# Mutating a nanobody against ParE

The target is the plasmid stabilization system protein ParE from Gracilimonas.

Target sequence: MDDHNFSVRLTEESKENYQQIKTYLISEFGVQVFNFFSEKFLGSLSLISVNPHLFPVFDKAKNIHKAVIRKEVSIFYEINEKENEVIILSIFDNRKDTPDF

Starting nanobody, numbered sequentially like the target: QVQLVESGGGLVQAGGSLRLSCAASGRTGIISVMGWFRQAPGKEREFVAAIYLSSGSTYYADSVKGRFTISRDNAKNTVYLQMNSLKPEDTAVYYCAASIISDPTYPDPHQYAYWGQGTQVTVSS

The two are predicted to dock like this:
């Protein structure tokens, strides 16, 4: 079986999203809640890196996929097959409006 | 699945040297950055050093700059931490860590997906 390994890159927007979630979770619920989120987030990135098509297509025209963490947080990403790269576009709180791409 | 196994820890006198090794196995192709963190009793895990595997770029905590060197064996999935001029405050459990993110916030342990079990380094005065 062909073992495809995709690098994972966060856009500047997704880095900002991650930091905002981290700050919010630590301030409102404490570091243990953030640690749990972080573990699930990294787990999702690991799955995406090994199999980028594992999670469903969110926007076929823009080639955007969506992975959901604990029903509350979504990871939006695109796949660059030519460069073996997954680009994390946004990390979004599902209780808010869907992000614009 | 990535497994990280550290070795090389031990007891050493102040001013001495140790070299830590971290062997990665499993799906190592997804690893973009490897690093070392350390944790003294009752303290939070702190960043020590990181190496970006594609570029070879290295980064260090201020407390270890000039004394510690991180390196990689290109023929093996092994990363080293050469620790020179050791001080009692370097006493800690040292952890190898790996990130799958190509440009992580490298001092942030929460951006490293895989961790070793740790190896004890004790520096006596």
């Amino acid at each position: 079986m062909d073992d495809h390994n995709f690098s994972v890159r966060l856009t500047e927007e997704s880095k900002e999203n991650y930091q905002q979630i981290k700050t919010y979770l630590i301030s409102e619920f404490g570091v243990q809640v953030f640690n749990f989120f972080s573990e699930k987030f990294l787990g999702s990135l690991s799955l995406i890196s090994v199999n980028p098509h594992l999670f469903p297509v969110f926007d076929k025209a823009k080639n955007i996929h969506k992975a959901v963490i604990r029903k509350e947080v979504s990871i939006f990403y695109e796949i660059n097959e030519k460069e073996n790269e997954v680009i994390i576009l946004s990390i979004f709180d599902n209780r808010k409006d869907t992000p614009d791409f | 699945q990535v497994q990280l196994v550290e070795s090389g820890g031990g007891l050493v006198q102040a001013g001495g040297s140790l070299r830590l090794s971290c062997a990665a196995s499993g799906r190592t192709g997804i690893i973009s950055v490897m690093g070392w963190f350390r944790q003294a009793p009752g303290k939070e895990r702190e960043f020590v050093a990181a190496i970006y595997l594609s570029s070879g770029s290295t980064y260090y905590a201020d407390s270890v700059k000039g004394r510690f060197t991180i390196s990689r064996d290109n023929a093996k999935n092994t990363v080293y931490l050469q620790m020179n001029s050791l001080k009692p405050e370097d006493t800690a459990v040292y952890y190898c860590a790996a990130s799958i993110i190509s440009d992580p916030t490298y001092p942030d342990p929460h951006q490293y997906a895989y961790w070793g079990q740790g190896t004890q380094v004790t520096v006596s005065s």

Every structure here, and every gain, loss or lack of effect, is computed rather than measured.

## Round 1: S55G and Q111M

What happens when the nanobody takes S55G in CDR2 and Q111M in CDR3?

Prediction: The pair is expected to help, and this design becomes the parent, the best so far, on which later rounds build. Gln111 only grazes the target's Tyr18 and Leu42, whereas the nonpolar Met111 rests against target Tyr18 and Phe41. Position 55 makes no stable contact either way. The binder's Tyr106 also gains target Lys15, while its Tyr114 loses a hydrogen bond to target Ser46. Neither mutation can be credited alone.

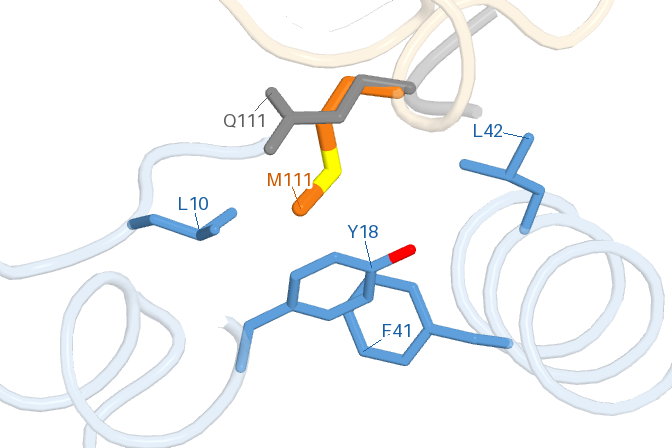
Q111M near Tyr18, Phe41 and Leu42, with the old side chain gray, the new one orange and target residues blue. Only one of the repeated predictions is pictured each time, with dashes for its possible hydrogen bonds; the description keeps to bonds found in a majority of the models.

## Round 2: G29A and Y114K

How does the parent respond to G29A in CDR1 with Y114K in CDR3?

Prediction: It is predicted to bind worse, so both are dropped. The backbone of Gly29 hydrogen-bonds to target Asn5; Ala29 leans on target Asp3 instead. Lys114 gives up tyrosine's faint contact with target Ser46. Either change could be responsible.

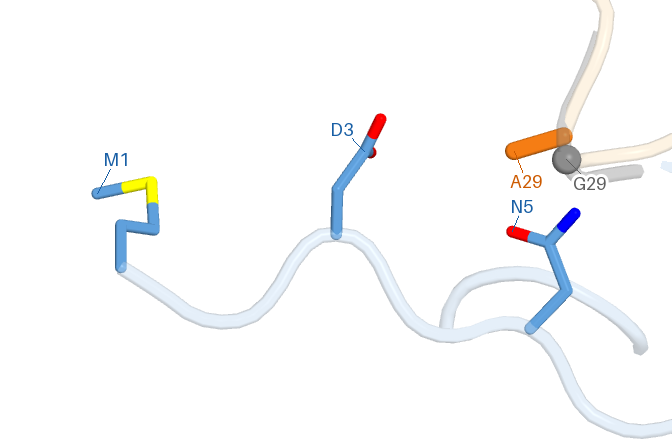
G29A near target Met1, Asp3 and Asn5.

## Round 3: Y106G and A113R

What do Y106G and A113R, both in CDR3, do?

Prediction: They are expected to hurt badly, and the parent stays. Gly106 loses tyrosine's contact with target Lys15, and the binder's Met111 leaves target Phe41. Arg113 still meets target Leu42, but brings a large, charged group to a hydrophobic spot. That mismatch, or a loop loosened by glycine, may be the cause.

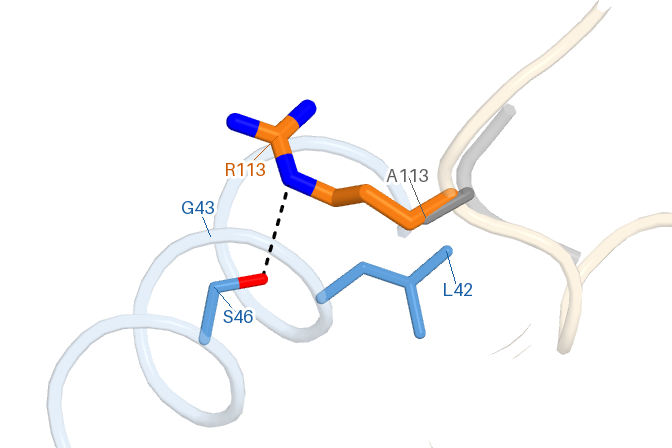
A113R near target Leu42, Gly43 and Ser46.

## Round 4: I101P

How does proline fare at CDR3 position 101?

Prediction: I101P comes out behind in the prediction and is discarded. Both residues lie against target Leu10 and Leu45, though the binder's Tyr106 now loses target Lys15. Proline may fill this hydrophobic site less well, or constrain the backbone next to the binder's Ser102, which pairs with the target's strand at Val8.

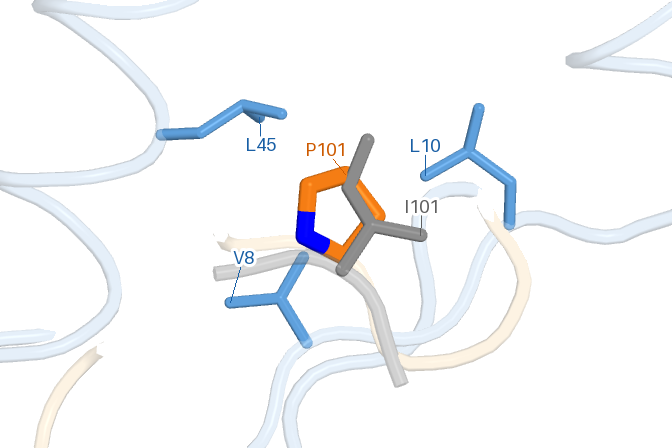
I101P near target Val8, Leu10 and Leu45.

## Round 5: S32Y and Y114N

What follows from S32Y in CDR1 together with Y114N?

Prediction: This variant is predicted to bind far worse and is set aside. Ser32 only brushes target Ser7, while Tyr32 lies against target Phe6 and Ser7 and hydrogen-bonds to the backbone of target Asn5. Asn114 loses the light touch on target Ser46. Meanwhile the binder's Ile101 shifts from target Leu45 to Val8, so the new contacts may come at the cost of CDR3's fit.

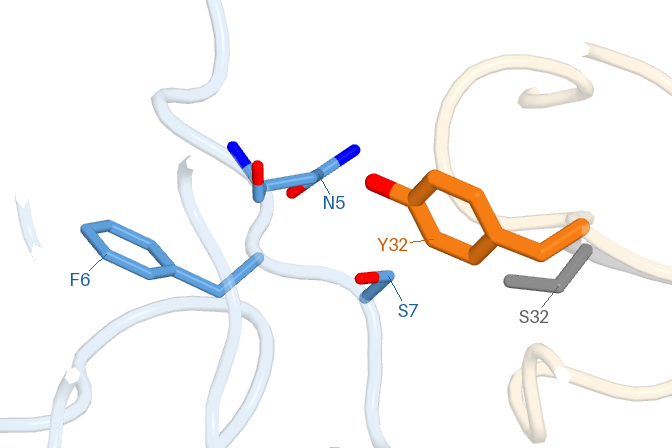
S32Y near target Asn5, Phe6 and Ser7.

## Round 6: G29M

What does G29M do on its own?

Prediction: It is predicted to be harmful, so Gly29 stays. Met29 presses against target Asn5 but lacks glycine's backbone hydrogen bond to it. CDR3 changes too: Asp103 gains contacts with target Arg9, Leu10 and Lys15, while Tyr106 and Met111 lose target Lys15 and Phe41, respectively. A long side chain may be awkward beside this target loop.

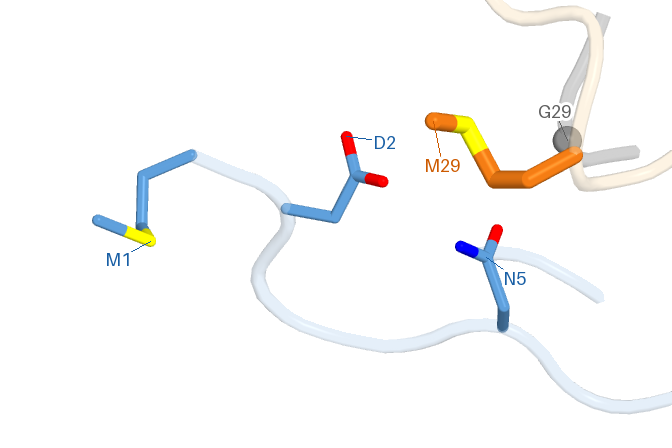
G29M near target Met1, Asp2 and Asn5.

## Round 7: I30P and S102R

What is the effect of I30P in CDR1 with S102R in CDR3?

Prediction: The pair is expected to hurt and is not kept. Pro30 touches target Asn5 in place of isoleucine's partners, target Ser46 and Ser49. Arg102 keeps the backbone pairing with target Val8, meets target Ser7 and forms a salt bridge with target Glu85. However, it loses serine's extra hydrogen bond to Val8 and brings positive charge near target Arg9, which may offset the gain.

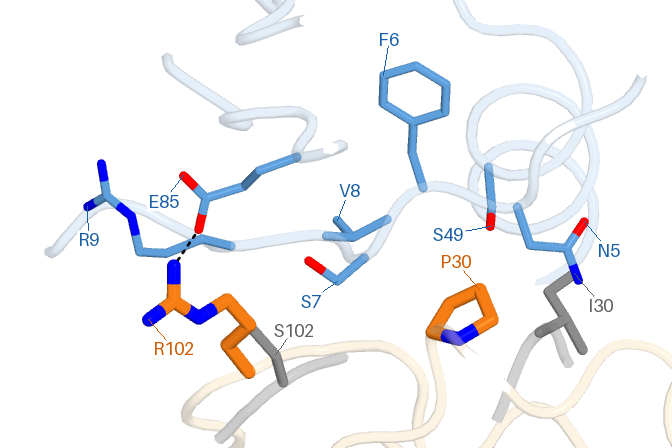
S102R and I30P with target Asn5, Val8, Arg9, Ser49 and Glu85.

## Round 8: D103N

What if CDR3's Asp103 becomes its neutral counterpart, asparagine?

Prediction: D103N is predicted to bind better and gives the new parent. Asp103's salt bridge to target Lys15 disappears. Asn103 instead lies against target Arg9, hydrogen-bonds to the backbone of target Leu10, and uses its own backbone to bond to Lys15. An amide can donate hydrogen bonds as well as accept them, which may suit the strand's edge. The binder's Tyr106 and Met111 lose target Lys15 and Phe41 here too, so those contacts appear dispensable.

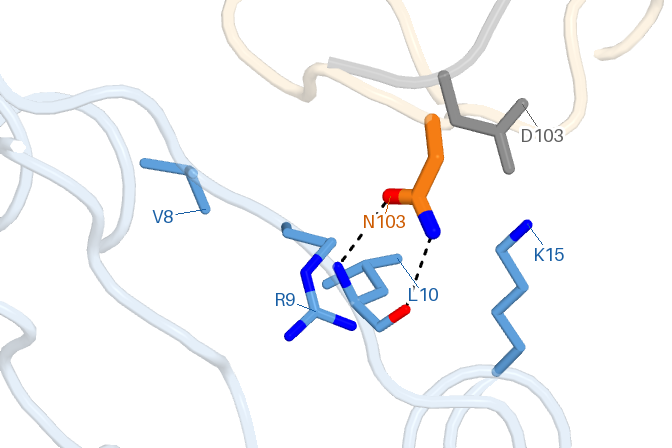
D103N near target Arg9, Leu10 and Lys15.

## Round 9: I100V and Y112S

How do two smaller CDR3 side chains, I100V and Y112S, fare?

Prediction: They come out behind in the prediction, leaving the parent unchanged. Ile100 covers target Leu45 and Ser46; the shorter Val100 keeps Ser46 but trades Leu45 for target Val8. Position 112 only skims target Leu42 either way. Lost cover of Leu45 is a plausible cause, though Y112S may contribute.

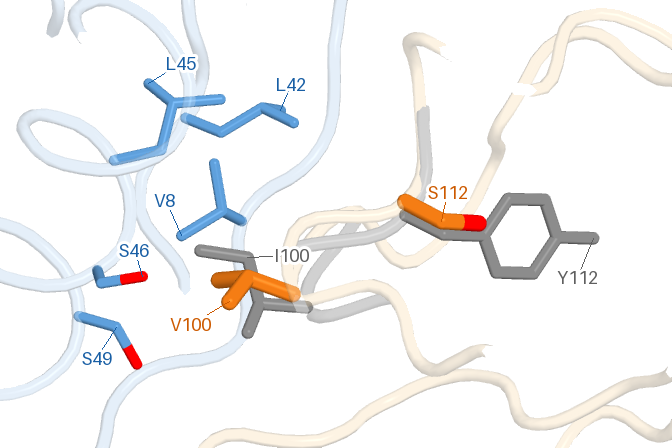
I100V and Y112S with target Val8, Leu42, Leu45 and Ser46.

## Round 10: T105I and M111Q

What happens with T105I in CDR3 while M111Q restores the original glutamine?

Prediction: The combination is predicted to be helpful, and both carry forward. Thr105 has no lasting contact, but Ile105 settles against Lys15, Tyr18 and Gln19 on a target helix, where an aromatic ring and side-chain carbons offer nonpolar surface. Gln111 touches target Tyr18, as methionine does. The binder's Asp108 gains a hydrogen bond to Tyr18, while its His110 loses a backbone bond to target Ser38. Ile105 is the likelier contributor, but it is not tested alone.

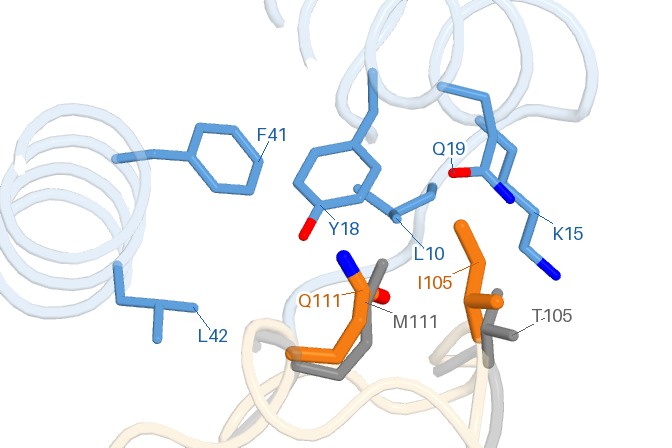
M111Q and T105I with target Lys15, Tyr18 and Gln19.

## Round 11: G29S

Does serine at CDR1 position 29 change anything?

Prediction: G29S is predicted to be harmless but no help, so the parent stays. Gly29 now only grazes target Asn5. Ser29 makes a backbone hydrogen bond to it, but the binder's Arg27 loses its own bond to Asn5, and the two changes may cancel.

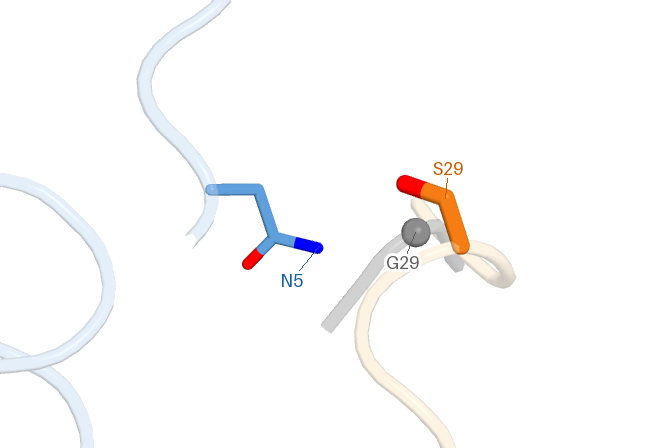
G29S beside target Asn5.

## Round 12: I105A and D108F

What comes of I105A and D108F, both in CDR3?

Prediction: The variant is predicted to bind much worse and is dropped. In the parent, Ile105 covers target Lys15, Tyr18 and Gln19, while Asp108 hydrogen-bonds to target Tyr18 and forms a salt bridge with target Lys22. Alanine has little reach, and phenylalanine can make neither polar link. No reliable pose emerges, so the new contacts are unknown.

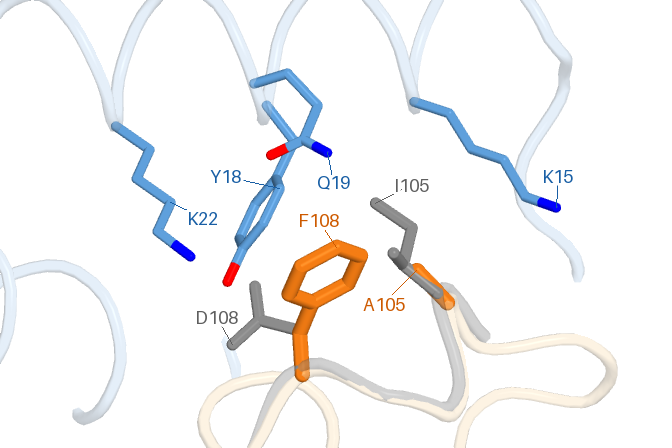
I105A and D108F, overlaid on the parent's pose, near target Lys15, Tyr18, Gln19 and Lys22.

## Round 13: I100S and D108N

And what about I100S with D108N?

Prediction: These are expected to hurt severely, and neither is kept. Serine removes the hydrophobic bulk that Ile100 sets against target Leu45, and asparagine removes the charge that pairs with target Lys22. The variant cannot be placed with confidence, so these explanations rest on the parent's structure.

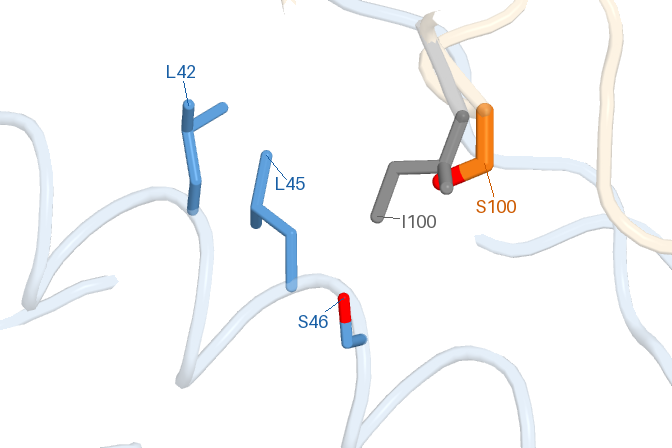
I100S, overlaid on the parent's pose, near target Leu42, Leu45 and Ser46.

## Round 14: D108Y and H110F

How does CDR3 respond to two aromatic substitutions, D108Y and H110F?

Prediction: The design comes out far behind in the prediction, and the parent stands. Tyr108 keeps neither of aspartate's links, to target Tyr18 and Lys22. Phe110 retains target Phe34 and reaches Tyr18 and Lys22, but lacks histidine's hydrogen bond to target Asn35. The binder's Ile105 and Gln111 both leave Tyr18, suggesting a wider disturbance of the loop.

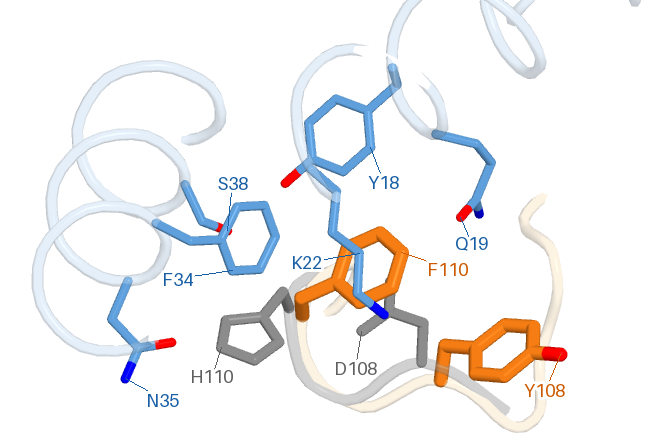
H110F and D108Y with target Tyr18, Lys22, Phe34 and Asn35.

## Round 15: R27K and D108S

What does R27K in CDR1 do alongside D108S?

Prediction: Together they are predicted to be very harmful and are discarded. Arg27 hydrogen-bonds to target Asn5 and touches target Val50, whereas Lys27 only brushes target Asp3. Ser108 loses both target Tyr18 and Lys22, and the binder's Gln111 also leaves Tyr18. Every replacement of Asp108 accompanies a large predicted loss, which points to its carboxylate, although each comes with a second mutation.

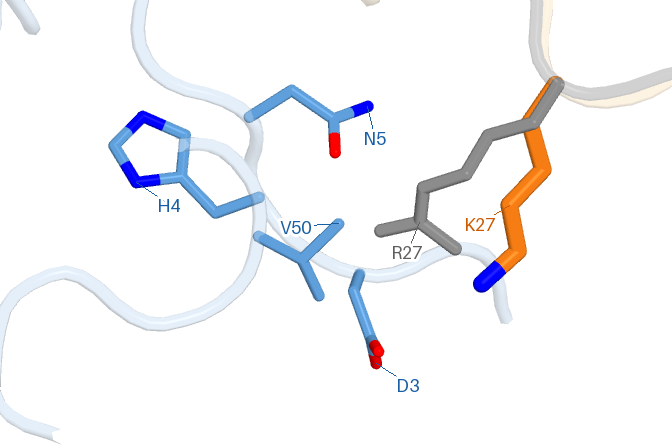
R27K near target Asp3, Asn5 and Val50.

## Round 16: R27T and Q111W

What results from pairing R27T with Q111W?

Prediction: Binding is predicted to be worse, so the parent is retained. Thr27 has no stable partner. Trp111 extends glutamine's contact with target Tyr18 to target Leu10 and Lys15. But the binder's Ile105 loses Lys15 and Tyr18, and its Asp108 loses the bond to Tyr18, so the large ring may be crowding out its neighbors.

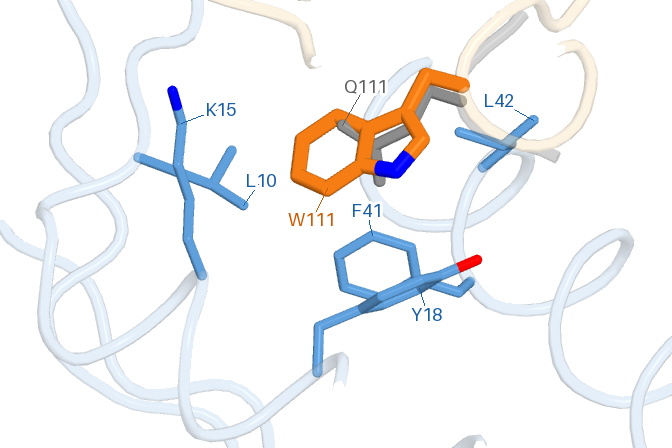
Q111W near target Leu10, Lys15 and Tyr18.

## Round 17: R27S

What does R27S do by itself?

Prediction: It is expected to make little difference, and Arg27 stays. Ser27 gives up arginine's contacts with target Asn5 and Val50, which therefore seem to matter little. By inference, D108S and Q111W are the likelier causes in the previous two rounds.

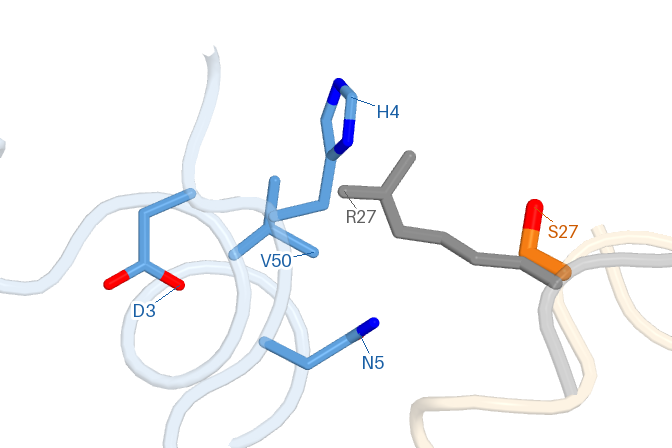
R27S near target Asp3, Asn5 and Val50.

## Round 18: I105K

How does lysine fare at CDR3 position 105?

Prediction: I105K is predicted to bind far worse and is not adopted. Lys105 keeps none of isoleucine's contacts with target Lys15, Tyr18 and Gln19. The binder's Asn103 also loses its bond to Lys15, and its Asp108 and Gln111 lose Tyr18. A positive charge probably sits poorly by a helix already bearing Lys15 and Lys22, and hydrophobic cover is lost as well.

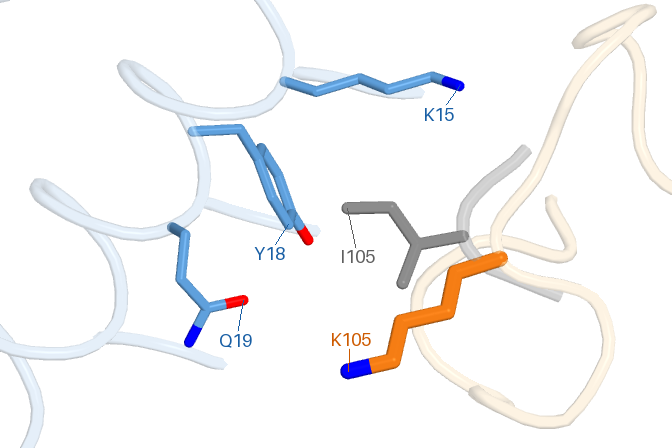
I105K near target Lys15, Tyr18 and Gln19.

## The final design and what the predictions favor

The best design is that of round 10, carrying S55G, D103N and T105I, with position 111 back to glutamine. It is predicted to bind far better than the starting nanobody, and its interface is modelled with confidence.

Final sequence: QVQLVESGGGLVQAGGSLRLSCAASGRTGIISVMGWFRQAPGKEREFVAAIYLSGGSTYYADSVKGRFTISRDNAKNTVYLQMNSLKPEDTAVYYCAASIISNPIYPDPHQYAYWGQGTQVTVSS

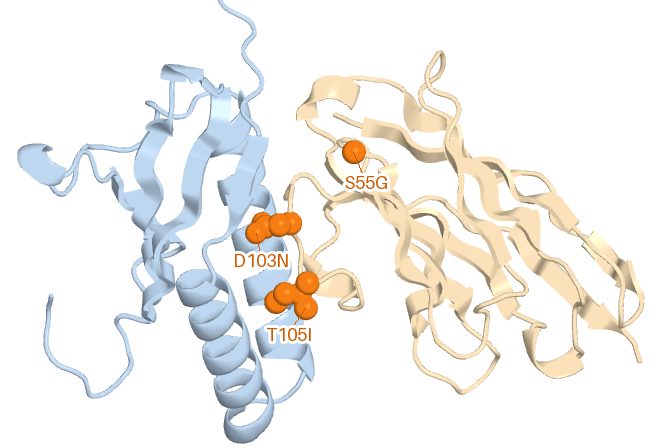
The final complex, with the target pale blue, the binder pale orange and side chains that differ from the start as orange spheres.

The predictions favor an interface carried by CDR3. The binder's Ile100 and Ile101 supply hydrophobic cover for target Leu45 and Leu10. Small, polar Ser102 and neutral Asn103 hydrogen-bond to the target's strand at Val8 and Leu10.

Along the target helix from Lys15 to Lys22, they favor hydrophobic Ile105 and, on less direct evidence, acidic Asp108 and a moderately sized residue at 111. The binder's His110, against target Phe34 and Asn35, and small Ala113, against target Leu42, complete the surface, though neither is tested alone. In CDR1, serine is tolerated at 27 or 29.

The clearest things to avoid are lysine at 105, proline at 101 and methionine at 29. Paired mutations also argue against replacing Asp108, shrinking Ile100, or adding bulk that gains contacts while displacing those of its neighbors.